The target is a four-helix bundle copper-binding protein from Flavobacteriaceae.

Target sequence: MKKEALISILYKCVAKCYHCADACLEEPMDMSNCIRLNNVCATTCNALAEVLSTNFKETSGLINFCFFVCQQCEKECEQHTNNHCQVCAQACKECANACQEYLQEHD

Starting minibinder sequence: VSEAEFRRLRRELRRNIELLGEATDELIAEVRRERRAGRSGSSRVAAIMRRIRALAARIRQLRATLAYLIIEYGFGASARAN

In silico complex, binder last:
């Protein structure tokens, strides 16, 4: 996987997580854990995409942390039937898979 | 800050999130096109990434402002019962 491909997937995850966190504010039930994890995931993915856009080389720790956070966000979002949660869960799953693939190829 | 301004900031946030989603779809498509053509690092990909970074920065700024208004002043809290 090329760095640009990972960056594109990371930004997609950022967009879906921000959307999900915002949409959760309108839900009648308590979505606070979902909101928190989506914000953490979006922040982490954005930071990784920005770091990968530089020539900084020691990125594997951040990629691994992003992988972990995306898995946690996926697990949280998939528990909810709301459309925005299901869309976000899928984006987090794809992002976690991309992080893992990148680590394996650039280890 | 009024309820009207709070709602305006939320609309701007939603608009920027939509634009970010569209830009990321465009980036993914362009990266795939370049891969199939045996190219990489094009000026088109770079331009899309610059736009994405600008949108993400504005979104972070708006989210920080809105979170502060919600936490400190209770905006949006009564929109839905429970």
């Amino acid at each position: 996987m090329k760095k640009e491909a990972l960056i594109s997937i990371l930004y997609k995850c950022v967009a879906k997580c921000y959307h999900c966190a915002d949409a959760c504010l309108e839900e009648p039930m308590d979505m606070s854990n979902c909101i928190r994890l989506n914000n953490v995931c979006a922040t982490t993915c954005n930071a990784l995409a920005e770091v990968l856009s530089t020539n900084f080389k020691e990125t594997s720790g951040l990629i691994n942390f992003c992988f972990f956070v995306c898995q946690q966000c996926e697990k949280e979002c998939e528990q909810h039937t709301n459309n925005h949660c299901q869309v976000c869960a899928q984006a987090c799953k794809e992002c976690a898979n991309a992080c893992q693939e990148y680590l394996q190829e650039h280890d | 800050v009024s309820e009207a301004e709070f709602r305006r900031l939320r609309r701007e946030l939603r608009r920027n999130i939509e634009l970010l989603g569209e830009a990321t779809d465009e980036l993914i498509a362009e990266v795939r096109r370049e891969r199939r053509a045996g190219r990489s690092g094009s000026s088109r990909v770079a331009a899309i990434m610059r736009r994405i970074r600008a949108l993400a920065a504005r979104i972070r700024q708006l989210r920080a402002t809105l979170a502060y208004l919600i936490i400190e002043y209770g905006f949006g809290a009564s929109a839905r019962a429970n």

Every structure and every effect on binding described here is computed rather than measured.

## Trial 1: positions 28, 52 and 59

The substitutions are I to V at position 28, I to E at 52 and I to R at 59, and predicted affinity falls. In the starting binder, I28 rests against target S8 and K12, I52 against target Y11, and I59 against target Y18. Putting charges where hydrocarbon covered two aromatic rings may be costly, but the variant has no reliably modelled pose to confirm this. The starting design remains the running best.

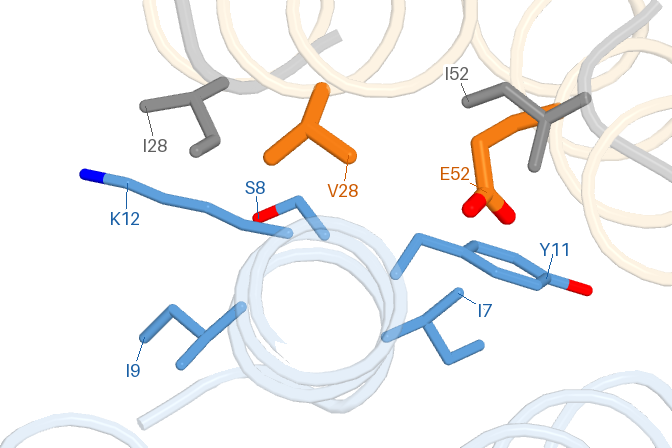
Substitutions I to V at 28 and I to E at 52, overlaid on the earlier pose, with old side chains gray, new ones orange and target residues, including S8, Y11 and K12, blue. Dashes in these pictures mark polar contacts in a single prediction; the text counts only contacts that most of the models share.

## Trial 2: positions 27, 41 and 52

With L to Y at position 27, G to Y at 41 and I to F at 52, predicted binding is weaker. Beforehand, binder L27 touches target S8, the binder's G41 backbone hydrogen-bonds to target E4, and binder I52 meets target Y11. Three bulky rings could crowd this end of the interface, although the variant's placement is too uncertain to tell. None is kept.

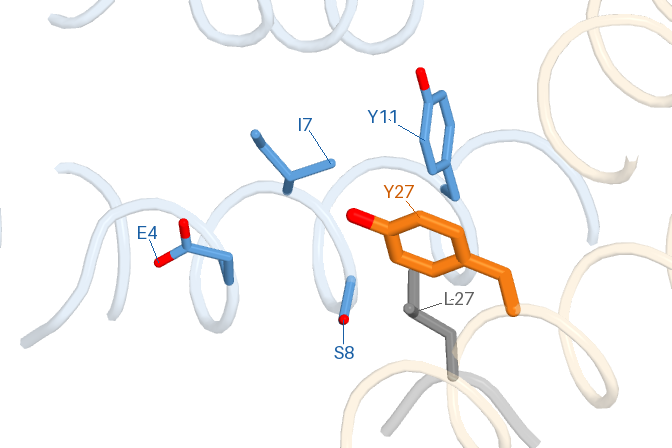
L to Y at position 27, beside target E4, I7, S8 and Y11.

## Trial 3: position 81

A single substitution, A to F at position 81, raises predicted affinity. The alanine, in the binder's C-terminal tail, has no lasting contact, whereas phenylalanine reaches target L25. Covering this leucine with a nonpolar ring plausibly supplies the gain, and the variant becomes the running best.

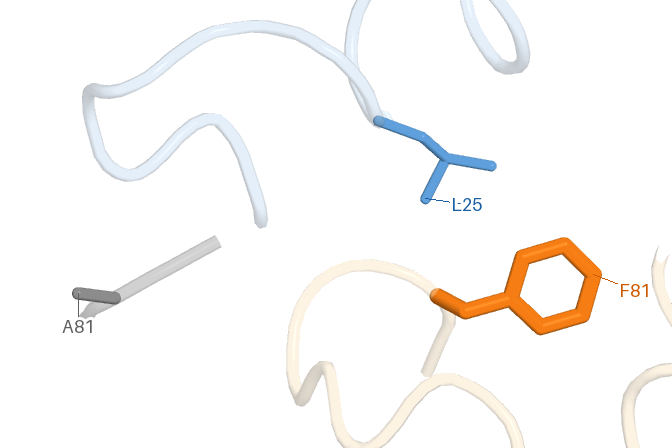
A to F at position 81 near target L25, with the old binder laid onto the new pose.

## Trial 4: positions 52, 53 and 80

Combining I to M at position 52, R to Y at 53 and R to L at 80 is computed to be strongly unfavorable. Of the old binder residues, only I52 sits firmly on the target, at Y11; both arginines merely graze the surface. No dependable pose emerges, so the cause is unresolved and the running best stands.

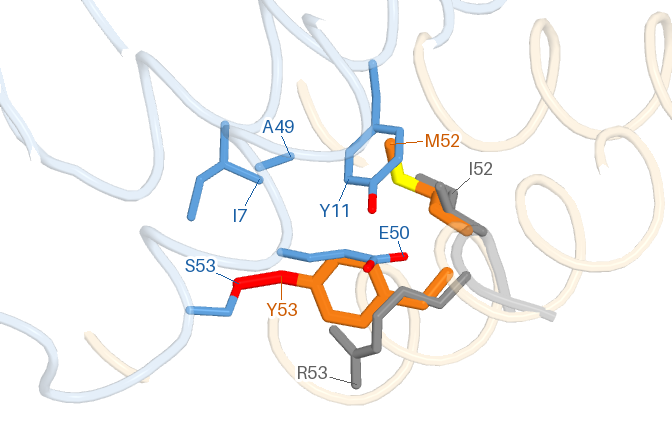
R to Y at 53 and I to M at 52, near target I7, Y11, E50 and S53.

## Trial 5: positions 28, 35 and 56

The binder takes I to V at position 28, R to P at 35 and A to I at 56, and predicted affinity rises sharply. Binder V28 retains the contacts with target S8 and K12, and loop position 35 has no stable contact before or after. On the binder's second helix, A56 only brushes target N46, but I56 packs against target Y11, V14 and N46.

Filling this space with a branched hydrophobic side chain is the likeliest explanation, though the substitution is not tested alone. The gain comes despite loss of the hydrogen bond from binder G41 to target E4. All three substitutions join F81 in the running best.

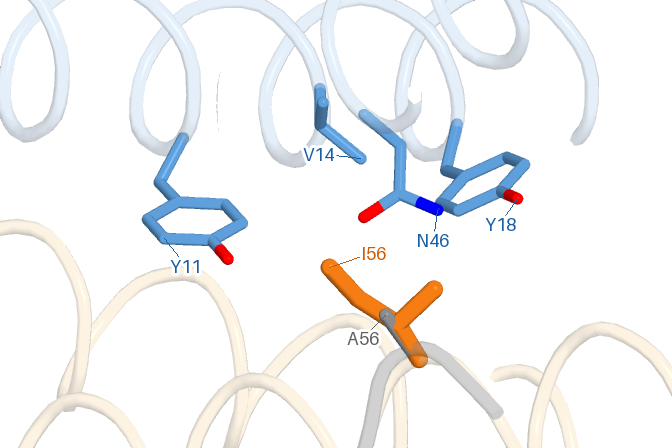
A to I at position 56, among target Y11, V14, Y18 and N46.

## Trial 6: positions 33, 61 and 75

After R to A at position 33, Q to E at 61 and F to L at 75, predicted binding is essentially unchanged. None of these binder positions steadily engages the target in either form, which probably explains the tolerance. The substitutions are not carried forward.

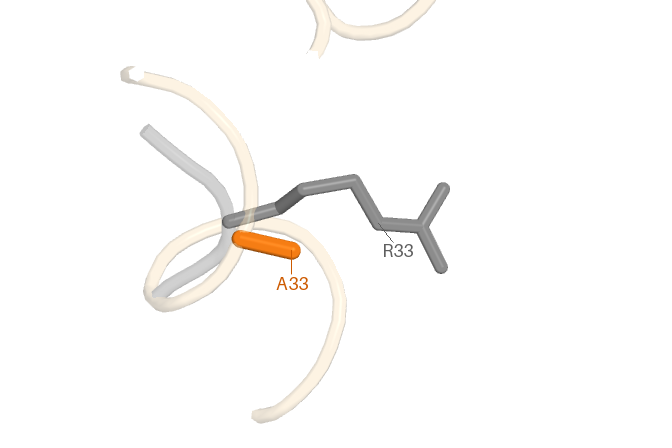
R to A at position 33, with no target residue close enough to draw.

## Trial 7: positions 13, 20 and 27

A variant with L to M at position 13, L to T at 20 and L to R at 27 is far inferior by the score. Binder M13 settles against target D22, while binder T20 keeps target A15 but loses Y18. Binder R27 trades leucine's packing on target S8 and Y11 for a salt bridge to E4, hydrogen bonds to S8 and the E4 backbone, and contact with I7. Nearby, binder V28 loses target S8 and binder V31 loses target A5.

The new polar bonds may not repay the lost packing, since polar groups must shed water to pair. The variant is discarded.

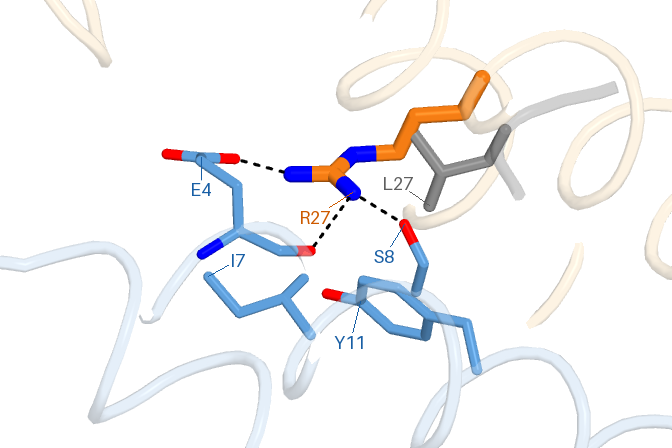
L to R at position 27, with target E4, I7, S8 and Y11.

## Trial 8: positions 17, 53 and 80

With I to T at position 17, R to N at 53 and R to I at 80, predicted affinity falls steeply. Binder T17 still meets target Y18 and H19 but no longer D22. Binder N53 exchanges contact with target E50 for a hydrogen bond to target Y11, and position 80 stays unengaged. The smaller, more polar threonine may cover the target's rings poorly, though its effect is not isolated. The running best is unchanged.

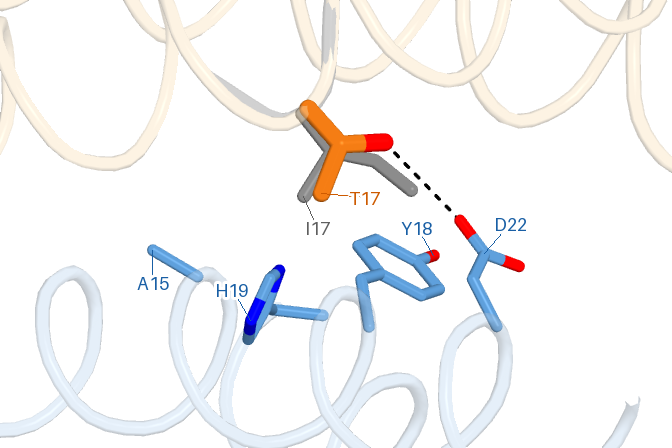
I to T at position 17, facing target A15, Y18, H19 and D22.

## Trial 9: positions 53, 59 and 63

Substituting R to K at position 53, I to L at 59 and R to L at 63 makes predicted binding much weaker. Binder K53 gives up the contact with target E50. Both leucines touch target Y18, but binder L63 cannot make arginine's hydrogen bond to target N39, and binder L20 slips off Y18. Altered fit and polarity around this tyrosine may contribute, but no single lost contact clearly explains so large a drop. Nothing is retained.

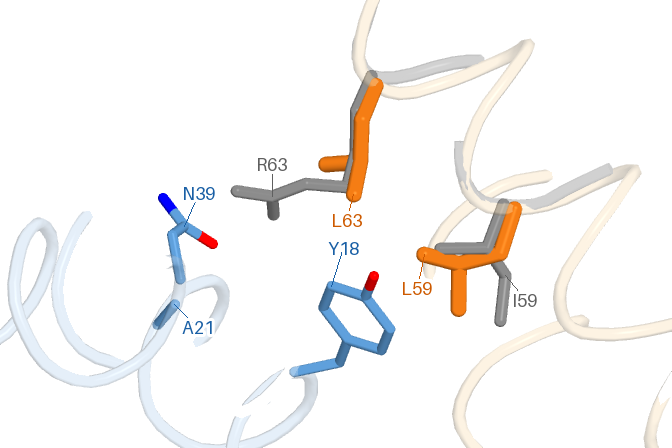
R to L at 63 and I to L at 59, beside target Y18, A21 and N39.

## Trial 10: positions 17, 59 and 80

Together, I to L at position 17, I to H at 59 and R to Y at 80 are computed to be about neutral. Binder L17 holds target Y18 and D22 but loses H19, binder H59 stays on target Y18, and binder Y80 picks up target L25. Binder L20 and R63 both leave Y18, and R63 loses its bond to target N39. Either those contacts are dispensable or new packing offsets them. The running best stays.

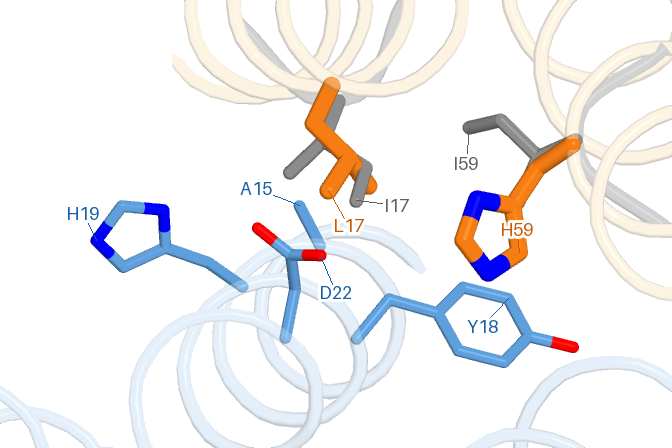
I to L at 17 and I to H at 59, with target A15, Y18, H19 and D22.

## Trial 11: positions 14, 36 and 60

The set R to N at position 14, R to F at 36 and R to G at 60 is computed to be highly unfavorable. Binder R14 forms salt bridges with target D22 and E26, whereas the short, neutral asparagine scarcely reaches D22. Losing this charge pairing is a likely cause. Binder positions 36 and 60 have little contact to lose, although glycine could also destabilize the second helix. The set is dropped.

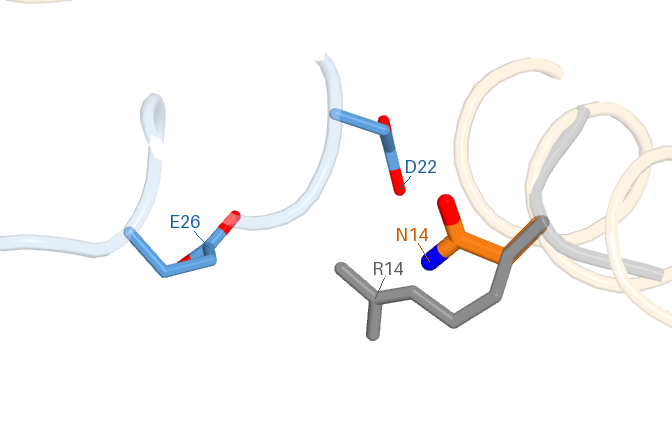
R to N at position 14, opposite target D22 and E26.

## Trial 12: position 60

On its own, R to Q at position 60 leaves predicted affinity about level. Both side chains only skim target Y18 and N46. The binder evidently needs no charge here, which points to position 14, or to glycine itself, in the preceding trial. The running best keeps R60.

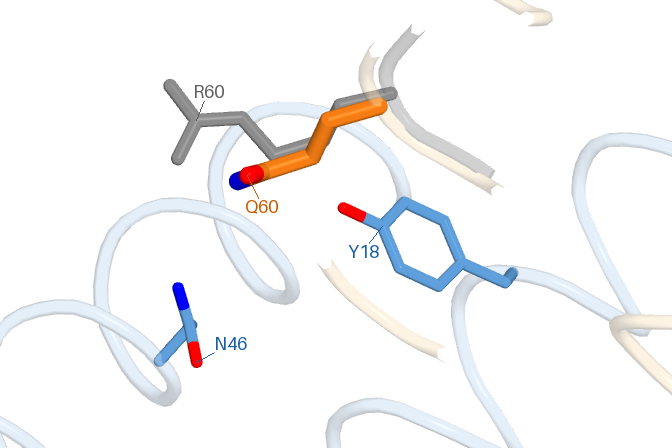
R to Q at position 60, near target Y18 and N46.

## Trial 13: position 53

The lone substitution R to Q at position 53 is roughly equivalent by the score and is not adopted. Contact with target E50 gives way to a hydrogen bond with target Y11. Asparagine makes the same exchange in trial 8, strengthening the suspicion that binder T17 is the liability there.

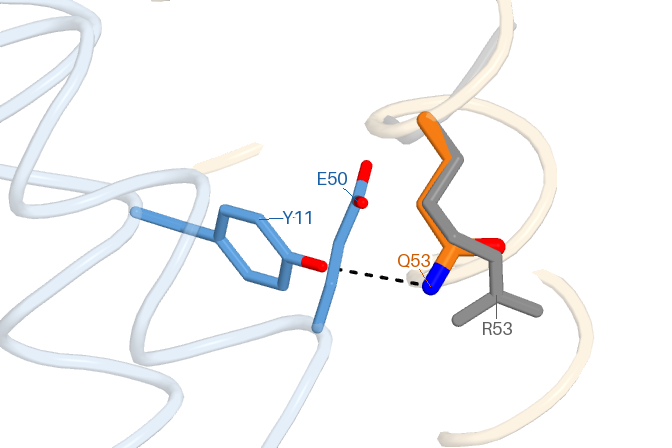
R to Q at position 53, with target Y11 and E50.

## Trial 14: positions 31, 53 and 81

On changing V to A at position 31, R to V at 53 and F to A at 81, predicted binding weakens. Binder V31 lies against target E4, A5 and S8, while alanine hardly reaches S8. Binder V28 also loses S8, and binder V53 lacks the contact with target E50. Thinner packing may be responsible. Binder F81 has no persistent contact in the running best, but its removal reverses an earlier gain and could contribute. The variant is set aside.

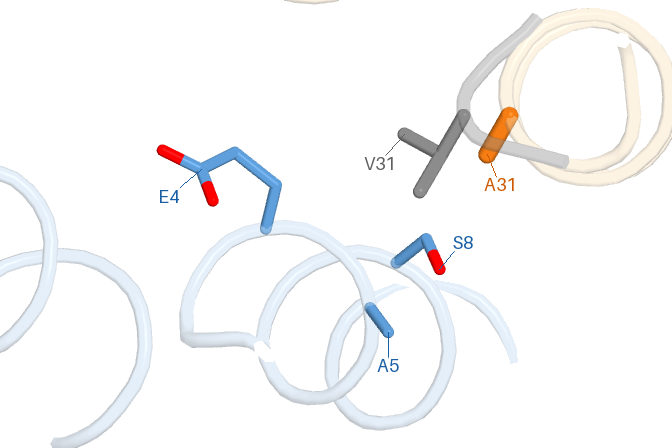
V to A at position 31, beside target E4, A5 and S8.

## Trial 15: positions 28, 52 and 59

The substitutions V to L at position 28, I to L at 52 and I to M at 59 lower predicted affinity greatly. In the running best, these positions meet target S8 and K12, Y11, and Y18, respectively; the variant cannot be placed with confidence. All three replacements are hydrophobic but lack branching at the beta carbon, suggesting that shape matters at one or more sites. None is kept.

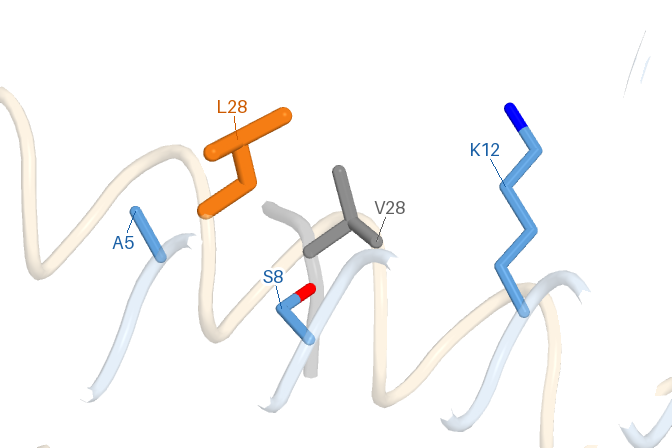
V to L at position 28, near target A5, S8 and K12.

## Trial 16: positions 20, 52 and 63

With L to A at position 20, I to A at 52 and R to Q at 63, predicted binding holds about steady. Binder A20 keeps only a glancing contact with target A15, and binder A52 leaves target Y11, while binder Q63 preserves both the packing on target Y18 and the bond to N39. New contacts may compensate: binder M49 meets target Y11, and binder D25 forms a salt bridge with target K16. The running best is not replaced.

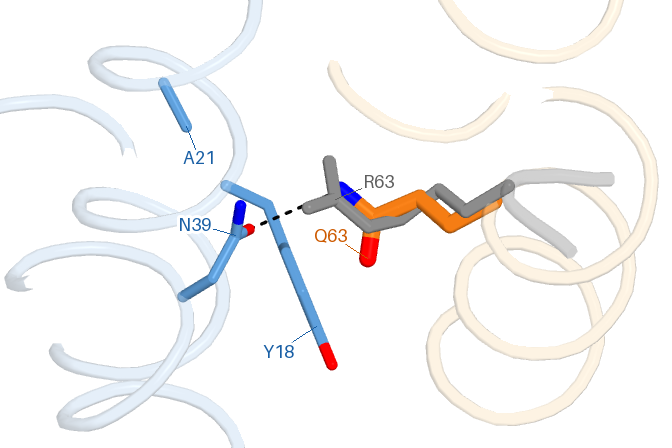
R to Q at position 63, with target Y18, A21 and N39.

## The final design and what the predictions favor

The overall best is the design from trial 5, with far stronger predicted binding than the start and a confidently modelled interface. It carries I to V at position 28, R to P at 35, A to I at 56 and A to F at 81.

Final sequence: VSEAEFRRLRRELRRNIELLGEATDELVAEVRREPRAGRSGSSRVAAIMRRIRALIARIRQLRATLAYLIIEYGFGASARFN

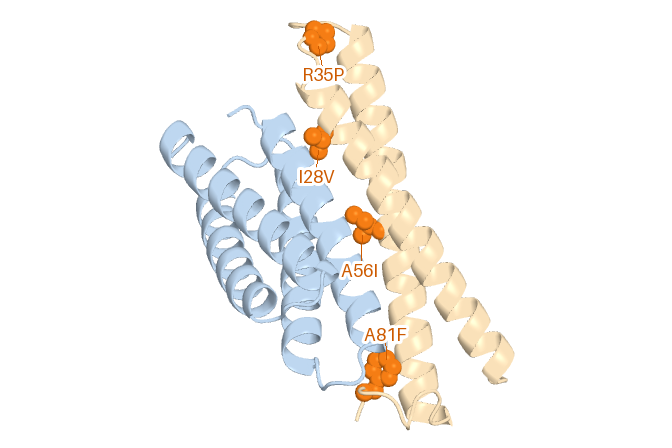
The final complex, with the target pale blue, the binder pale orange and side chains that differ from the start as orange spheres.

The predictions favor two binder helices that lay a largely nonpolar face over target Y11 and Y18. Binder I17, L20, T24, L27, V28 and V31 supply one side, and M49, I52, I56 and I59 the other. Isoleucine at 56, reaching target V14, accompanies the largest gain, and phenylalanine at 81 is the only substitution shown to help alone. At the edge, binder R10 and R14 complement the target's acidic D22 and E26, while arginine or glutamine at 63 can hydrogen-bond to target N39. Positions 53 and 60 each accept glutamine.

The cautions come from combined substitutions and are less certain. The predictions disfavor losing the positive charge at 14, placing polar residues at 17 or 27, and shrinking 31. Every variant with E, F, M or L at 52 lacks a reliable pose, although one with alanine is tolerated. This target appears to want closely fitted hydrophobic shapes over its tyrosines, with positive charge held against its acidic patch.